Nanobody design against ribosome-binding factor A

The target is ribosome-binding factor A from an Elusimicrobiota bacterium.

Target sequence: MLSNCREIMKTSPYTRAQRIKSLLHREIAKLLYSMKDPRATNVTITEVKLSADLRDATVYYTVYDKNSLEQVKQMFESSKGYIRSKIAEKLALKHAIQLHFVFDKFLERSTNVLFILDKIKNEKDKR

Starting nanobody, numbered sequentially along the chain: QVQLVESGGGLVRTGGSLRLSCAASGSLSSIDLMKWYRQAPGLQREWIATIVEDGSTFYASSVEGRFTGSRENEETVYLYLNNLEPEDTAVYYCEVSDFSRGANYWGQGTQVTVSS

The two are predicted to dock like this:
């Protein structure tokens, strides 16, 4: 029964990349949570972009405490090999995906706009 | 059609500097990554730098501190090669990744030769 449905569920490079992208997001977040590095507990993964050939991923993140951003960047630099290796092991990949950890500047800008709009609204509500 | 044009290679003495450029043109929906690789004769192609669409840069340890990648605009990146040594002699390649189309494109390469 299930094997006869395989023609409908044909896997393409795009569909495989979407599955791996979702797994990367989840597994990187789990790995950061499980690390004994206190710098990693301040990180939230916001988006993962993955190339169709599965060679490169851009991993966007935010930090809870913006004062710790440089420490978080140092953590990623010092742990990048460990993280790449553990992710390759968990996903059973033949070749490790190259990970580029990028601070999510768009989310920061959006938060600032919402803060400004909320401030304007509160000023009007006072009167 | 997407085309990549690399330039800036040449012959330079040890300790010298070069600026490589990679310009992408054609029908791209996005340029998510622009990467630099190099390949010396008889060796495997080696990743050396990545420039993300927002200008963030990443380097292999073999070149960090000596090479600097920068984004000139949406379609052009540079690689500044400083303090060159004979082991930097290689063909340097640019690759562009368009994640939305699931496509990667390569340039033809530019030769860098470092003499003693």
């Amino acid at each position: 029964m299930l094997s006869n449905c395989r023609e409908i569920m044909k896997t393409s490079p795009y569909t495989r990349a979407q599955r791996i992208k979702s797994l990367l997001h989840r597994e990187i977040a789990k790995l950061l949570y499980s690390m004994k590095d206190p710098r990693a507990t301040n990180v939230t993964i916001t988006e993962v972009k993955l190339s169709a050939d599965l060679r490169d991923a851009t991993v966007y993140y935010t930090v809870y405490d913006k004062n710790s951003l440089e420490q978080v960047k140092q953590m990623f630099e010092s742990s990048k090999g460990y993280i790449r290796s553990k992710i390759a092991e968990k996903l059973a990949l033949k070749h490790a995906i190259q990970l580029h950890f990028v601070f999510d500047k768009f989310l920061e800008r959006s938060t600032n706009v919402l803060f400004i709009l909320d401030k304007i609204k509160n000023e009007k509500d006072k009167r | 059609q997407v085309q990549l044009v690399e330039s800036g290679g040449g012959l330079v003495r040890t300790g010298g500097s070069l600026r490589l450029s990679c310009a992408a043109s054609g029908s791209l929906s996005s340029i998510d990554l622009m990467k630099w690789y190099r390949q010396a004769p008889g060796l495997q192609r080696e990743w050396i730098a990545t420039i993300v669409e927002d200008g963030s840069t990443f380097y292999a340890s073999s070149v960090e501190g000596r090479f600097t990648g920068s984004r000139e605009n949406e379609e052009t990146v540079y690689l500044y090669l400083n303090n060159l040594e004979p082991e930097d002699t290689a063909v340097y390649y640019c690759e562009v990744s368009d994640f939305s189309r699931g496509a990667n494109y390569w340039g033809q390469g530019t030769q860098v030769t470092v003499s003693s």

Every structure and binding outcome here is a prediction, with no experimental measurement behind it.

1. Think of L33->N + D54->Q as a large downgrade in predicted binding. In the starting nanobody, L33 of CDR1 rested against target D56, and D54 of CDR2 formed a salt bridge with target K105. The edits removed a hydrophobic side chain and a charge together. The mutant could not be placed reliably on the target, so either loss may have mattered.

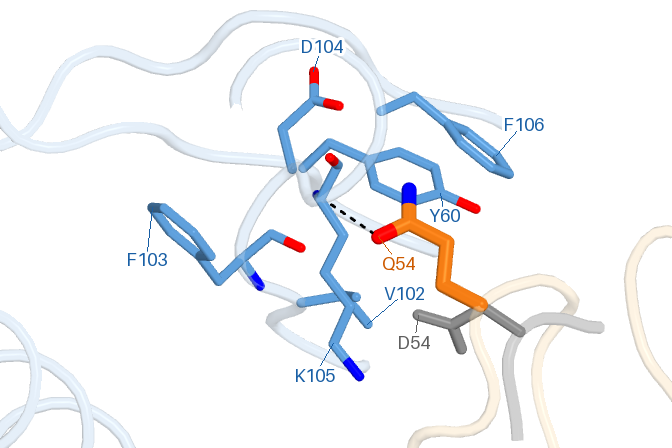
D54->Q near target V102 and K105, with the old side chain in gray, the new one in orange and target residues in blue. Each close-up shows one of several predicted models, with close polar atoms joined by dashes; a bond that most other predictions lack is treated as absent in the text.

2. For D32->G + N104->S, the predicted call was much weaker binding, with no dependable pose. D32 in CDR1 had only grazed target K49, while N104 in CDR3 had hydrogen-bonded to target D53. Serine may have been too short to reach that loop, though glycine could also have loosened CDR1.

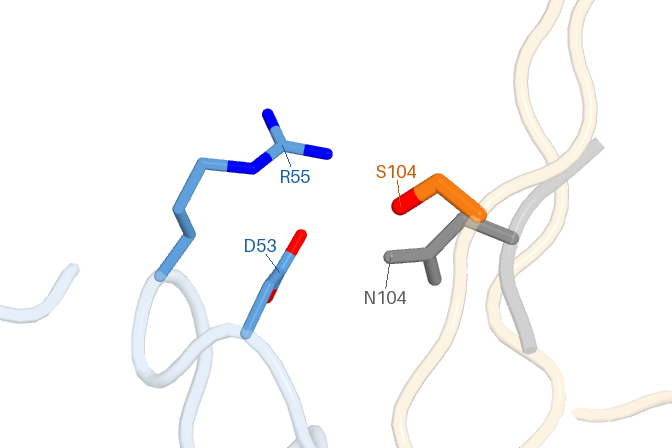
N104->S near target D53 and R55, with the mutant overlaid on the earlier pose.

3. After L33->R + N104->H, the binder was predicted to bind far more loosely. Arginine might seem a natural partner for target D56, and histidine could in principle have kept the hydrogen bond to target D53. Both are bulkier than what they replaced, however, and no convincing complex emerged to support either pairing.

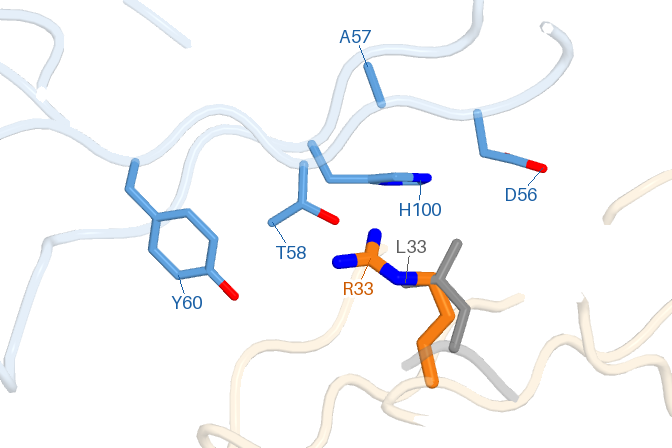
L33->R near target D56, T58 and H100, with the mutant overlaid on the earlier pose.

4. K35->I + G102->E amounted to a steep drop in modelled binding and left the pose uncertain. K35 in CDR1 had lain against target D56 and formed a salt bridge with it, which isoleucine cannot do. G102 in CDR3 had just brushed target A52. Removing a positive charge and adding a negative one plausibly suited this patch poorly, given the target's D53 and D56.

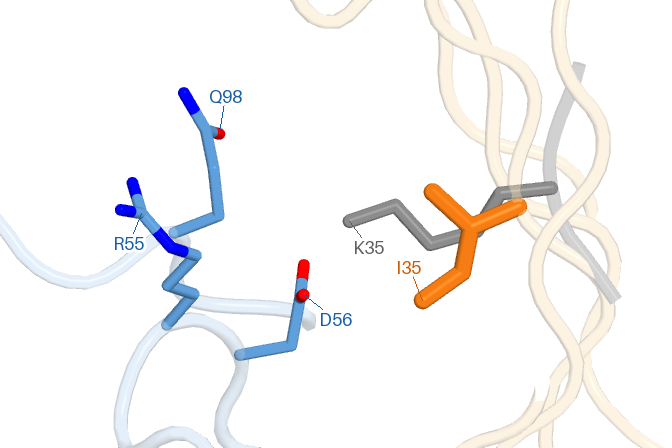
K35->I near target R55, D56 and Q98.

5. With K35->H + T50->Y, the prediction was greatly reduced binding. Histidine is shorter than lysine and mostly neutral, making it a poor substitute opposite target D56. Tyrosine also added a large ring in CDR2 where the small T50 had met target H100. Without a trustworthy pose, lost charge and crowding both remained possible causes.

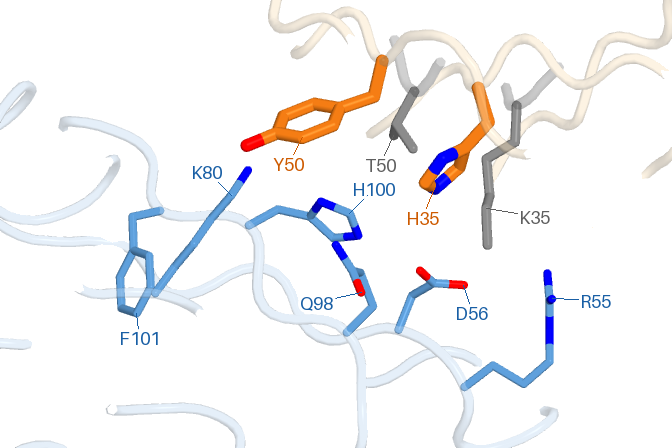
T50->Y and K35->H near target D56, Q98 and H100.

6. After T50->D + G102->S, the binder was expected to hold much less well, and it found no settled position. Aspartate put a charge where threonine had packed against target H100, which could be costly if buried. Serine added only a small side chain near target A52, although it may have restricted the CDR3 backbone.

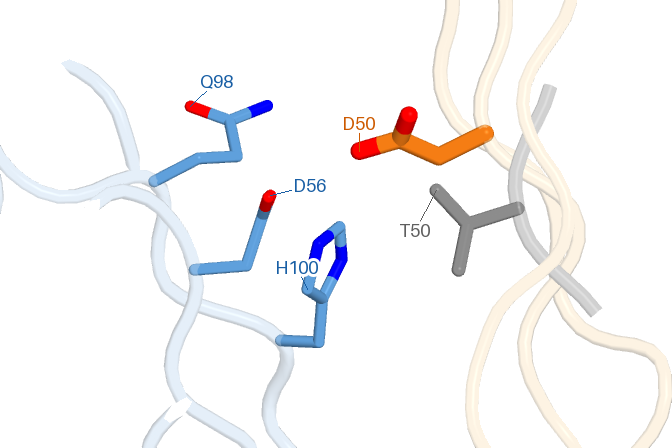
T50->D near target D56, Q98 and H100.

7. Think of S56->V + F99->Q as a downgrade in predicted binding. Valine in CDR2 turned a glancing touch on target V102 into real packing. In CDR3, however, F99 had covered target K49, L50 and S51, and glutamine offered only a hydrogen bond to the L50 backbone. The binder shifted, gaining a hydrogen bond from its S97 to the target A52 backbone but losing its W47 contact with target Q98 and its D54 salt bridge to target K105. The new contacts apparently did not make up for the lost ones.

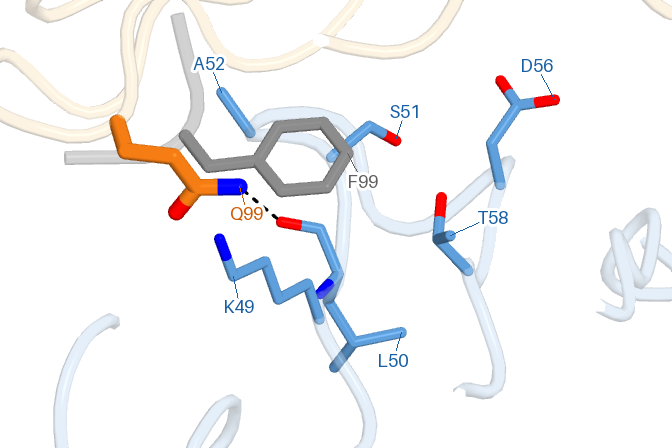
F99->Q near target K49, L50 and S51.

8. The computed verdict on D32->E + D54->W was far weaker binding. Glutamate kept the charge near target K49 and lengthened its reach, while tryptophan replaced the salt bridge to target K105 with a bulky ring. Tryptophan was the more drastic change, but the model gave no reliable arrangement in which to check its fit.

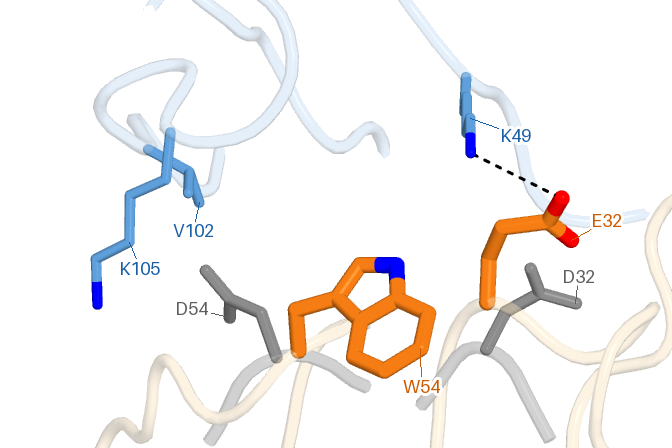
D54->W and D32->E near target K49, V102 and K105.

9. After D32->W + L33->N, the binder was predicted to lose much of its grip, and its placement became uncertain. A large aromatic replaced the aspartate near target K49, and a polar amide replaced the leucine on target D56. Both mutants carrying N33 had now fared badly, suggesting that leucine was useful, although neither tested that edit alone.

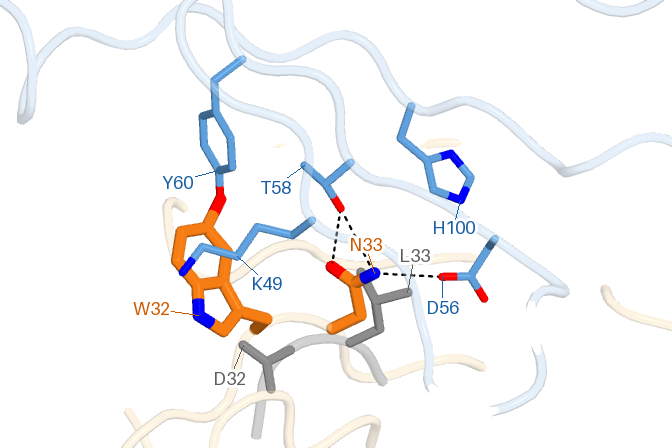
L33->N and D32->W near target K49, D56, T58 and Y60.

10. F58->Y + Y59->A came out as a major setback for predicted binding. F58 in CDR2 had lain across target H100, F101 and V102, whereas Y59 had scarcely reached target K80. The old contacts did not readily explain why an added hydroxyl and a trimmed peripheral residue left no credible pose. Y59 may have helped support the nanobody itself.

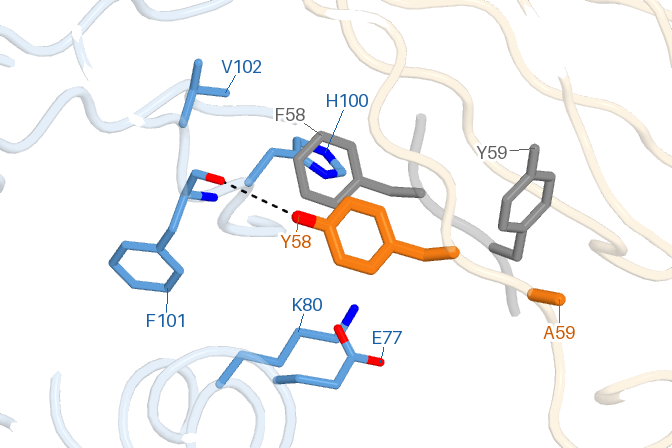
F58->Y and Y59->A near target K80, H100, F101 and V102.

11. For T50->I + N104->I, the predicted call was sharply reduced binding, with no well-defined complex. Both edits exchanged a polar side chain for a hydrophobic one. Isoleucine at binder position 50 might still have packed on target H100, but at 104 it could not supply the side-chain hydrogen bond to target D53.

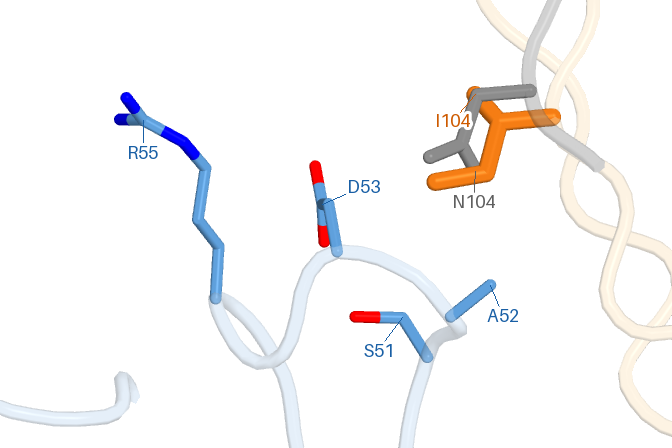
N104->I near target S51, A52, D53 and R55.

12. After D32->N + F58->E, the binder was predicted to bind tighter. N32 hydrogen-bonded to target Y60, where the aspartate had made only a marginal contact with target K49. E58 gave up the phenylalanine's packing on target H100 to V102 and formed a salt bridge with K80 on a target helix. The pose shifted, bringing binder V52 onto target H100, binder E53 onto target Y60 and binder D54 onto target V102, while packing by binder K35, W47 and T50 was lost. The two polar anchors seemed to favor this new seating, though their contributions could not be separated. This mutant replaced the starting nanobody as the best design so far.

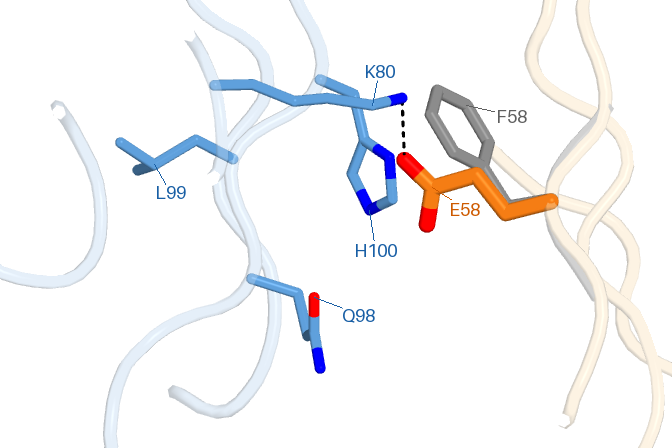
F58->E near target K80 and H100, with the previous binder overlaid on the new pose.

13. Think of E58->I + G102->P as a step down in predicted binding from that design. Isoleucine packed on target H100 at the expense of the salt bridge to target K80, and proline made fuller contact with target A52. The binder moved again, with its T50 returning to target H100 while its E53 and D54 lost their packing on target Y60 and V102. This was consistent with E58 anchoring the better pose, although proline may also have strained CDR3. Neither edit was kept.

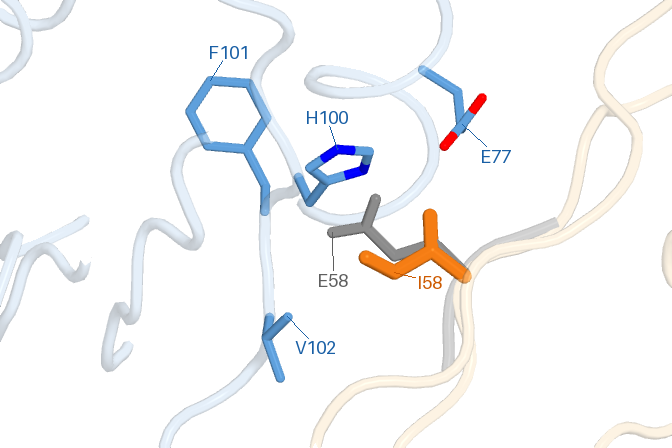
E58->I near target H100, F101 and V102, with the previous binder overlaid on the new pose.

14. With F99->M + N104->Q, the prediction was enhanced binding. Methionine preserved the packing on target K49, L50, S51 and D56, giving up only target A57. N104 had been barely in reach of target D53 in this pose. Glutamine, one carbon longer, packed on target A52 and D53 and hydrogen-bonded to both the backbone and side chain of D53. Binder S100 also gained a hydrogen bond to target K49. Extra reach at 104 with a still-hydrophobic residue at 99 plausibly explained the gain, and both edits joined N32 and E58 in the best design so far.

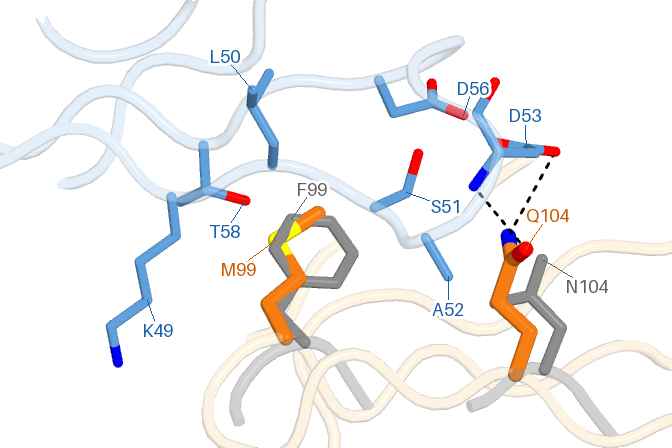
F99->M and N104->Q near target K49, L50, S51, A52, D53 and D56.

15. After V52->I + E53->I, the binder was expected to bind far more loosely. I52 still packed on target H100, but I53 kept only the contact with target V102, losing the glutamate's hydrogen bond and packing on target Y60. In the shifted pose, binder N32 left target Y60 for T58, and binder E58 lost its salt bridge to target K80. A new bridge from binder K35 to target D53 apparently could not compensate. Losing the polar hold on Y60 was a plausible cause, though extra bulk at binder position 52 may have contributed. Both edits were dropped.

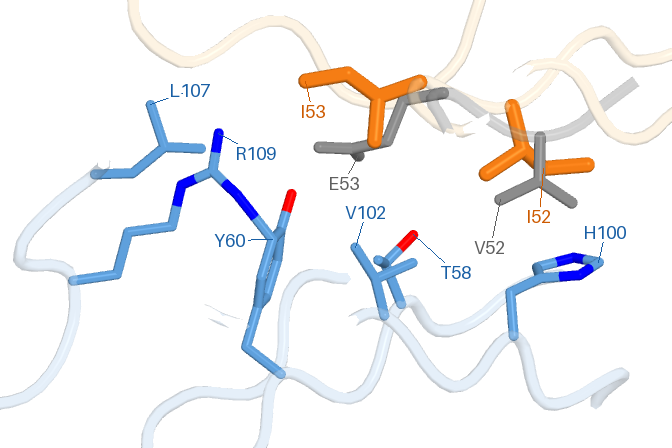
E53->I and V52->I near target Y60, H100 and V102.

16. D54->N + G102->S was essentially neutral for predicted binding. Asparagine kept the packing on target V102 and added a hydrogen bond to the target F101 backbone, while serine, like glycine, hardly touched target A52. A charge at binder position 54 therefore seemed dispensable in this pose. The extra hydrogen bond brought no clear benefit, and the edits were not carried forward.

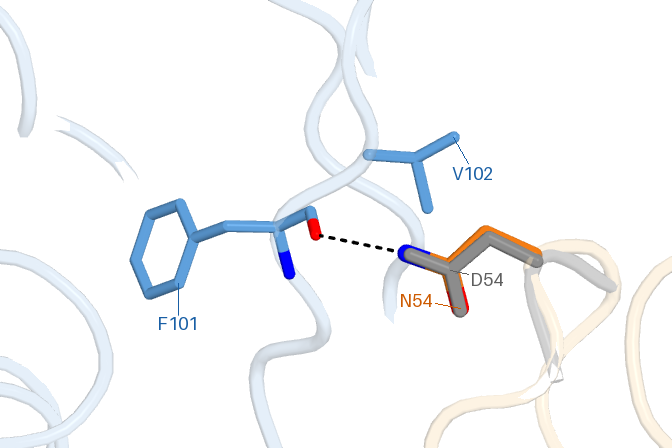
D54->N near target F101 and V102.

The best design overall was mutant 14, carrying D32->N + F58->E + F99->M + N104->Q. It had a confidently modelled interface and was predicted to bind far better than the starting nanobody.

Final sequence: QVQLVESGGGLVRTGGSLRLSCAASGSLSSINLMKWYRQAPGLQREWIATIVEDGSTEYASSVEGRFTGSRENEETVYLYLNNLEPEDTAVYYCEVSDMSRGAQYWGQGTQVTVSS

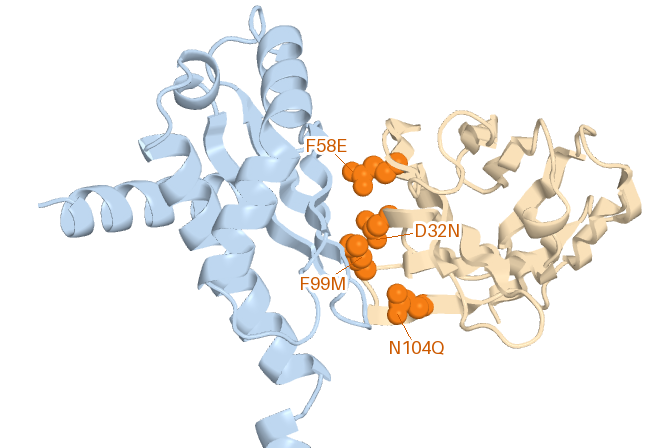
The final complex, with the target in pale blue, the binder in pale orange and the side chains that differ from the start as orange spheres.

For this target, the predictions favored packing across the strands, held in place by well-matched polar contacts. Binder N32 and E53 supplied hydrogen bonds to target Y60. An acid at binder position 58 paired with target K80 and, in the final model, R84, while lysine at 35 paired with target D56. In CDR3, a hydrophobic residue at 99 covered target K49 to S51, S100 hydrogen-bonded to target K49, and a long amide at 104 reached target D53. Binder L33 and V52 provided modest nonpolar side chains against target H100, and either aspartate or asparagine at 54 sat comfortably on target V102.

The predictions argued against removing the charge at binder position 35, making 33 or 99 polar, putting large aromatics at 32, 50 or 54, and replacing the polar anchors at 53, 58 or 104 with isoleucine. Since every edit was tested in a pair, these preferences are inferences about individual positions and are firmest for the combinations actually modelled.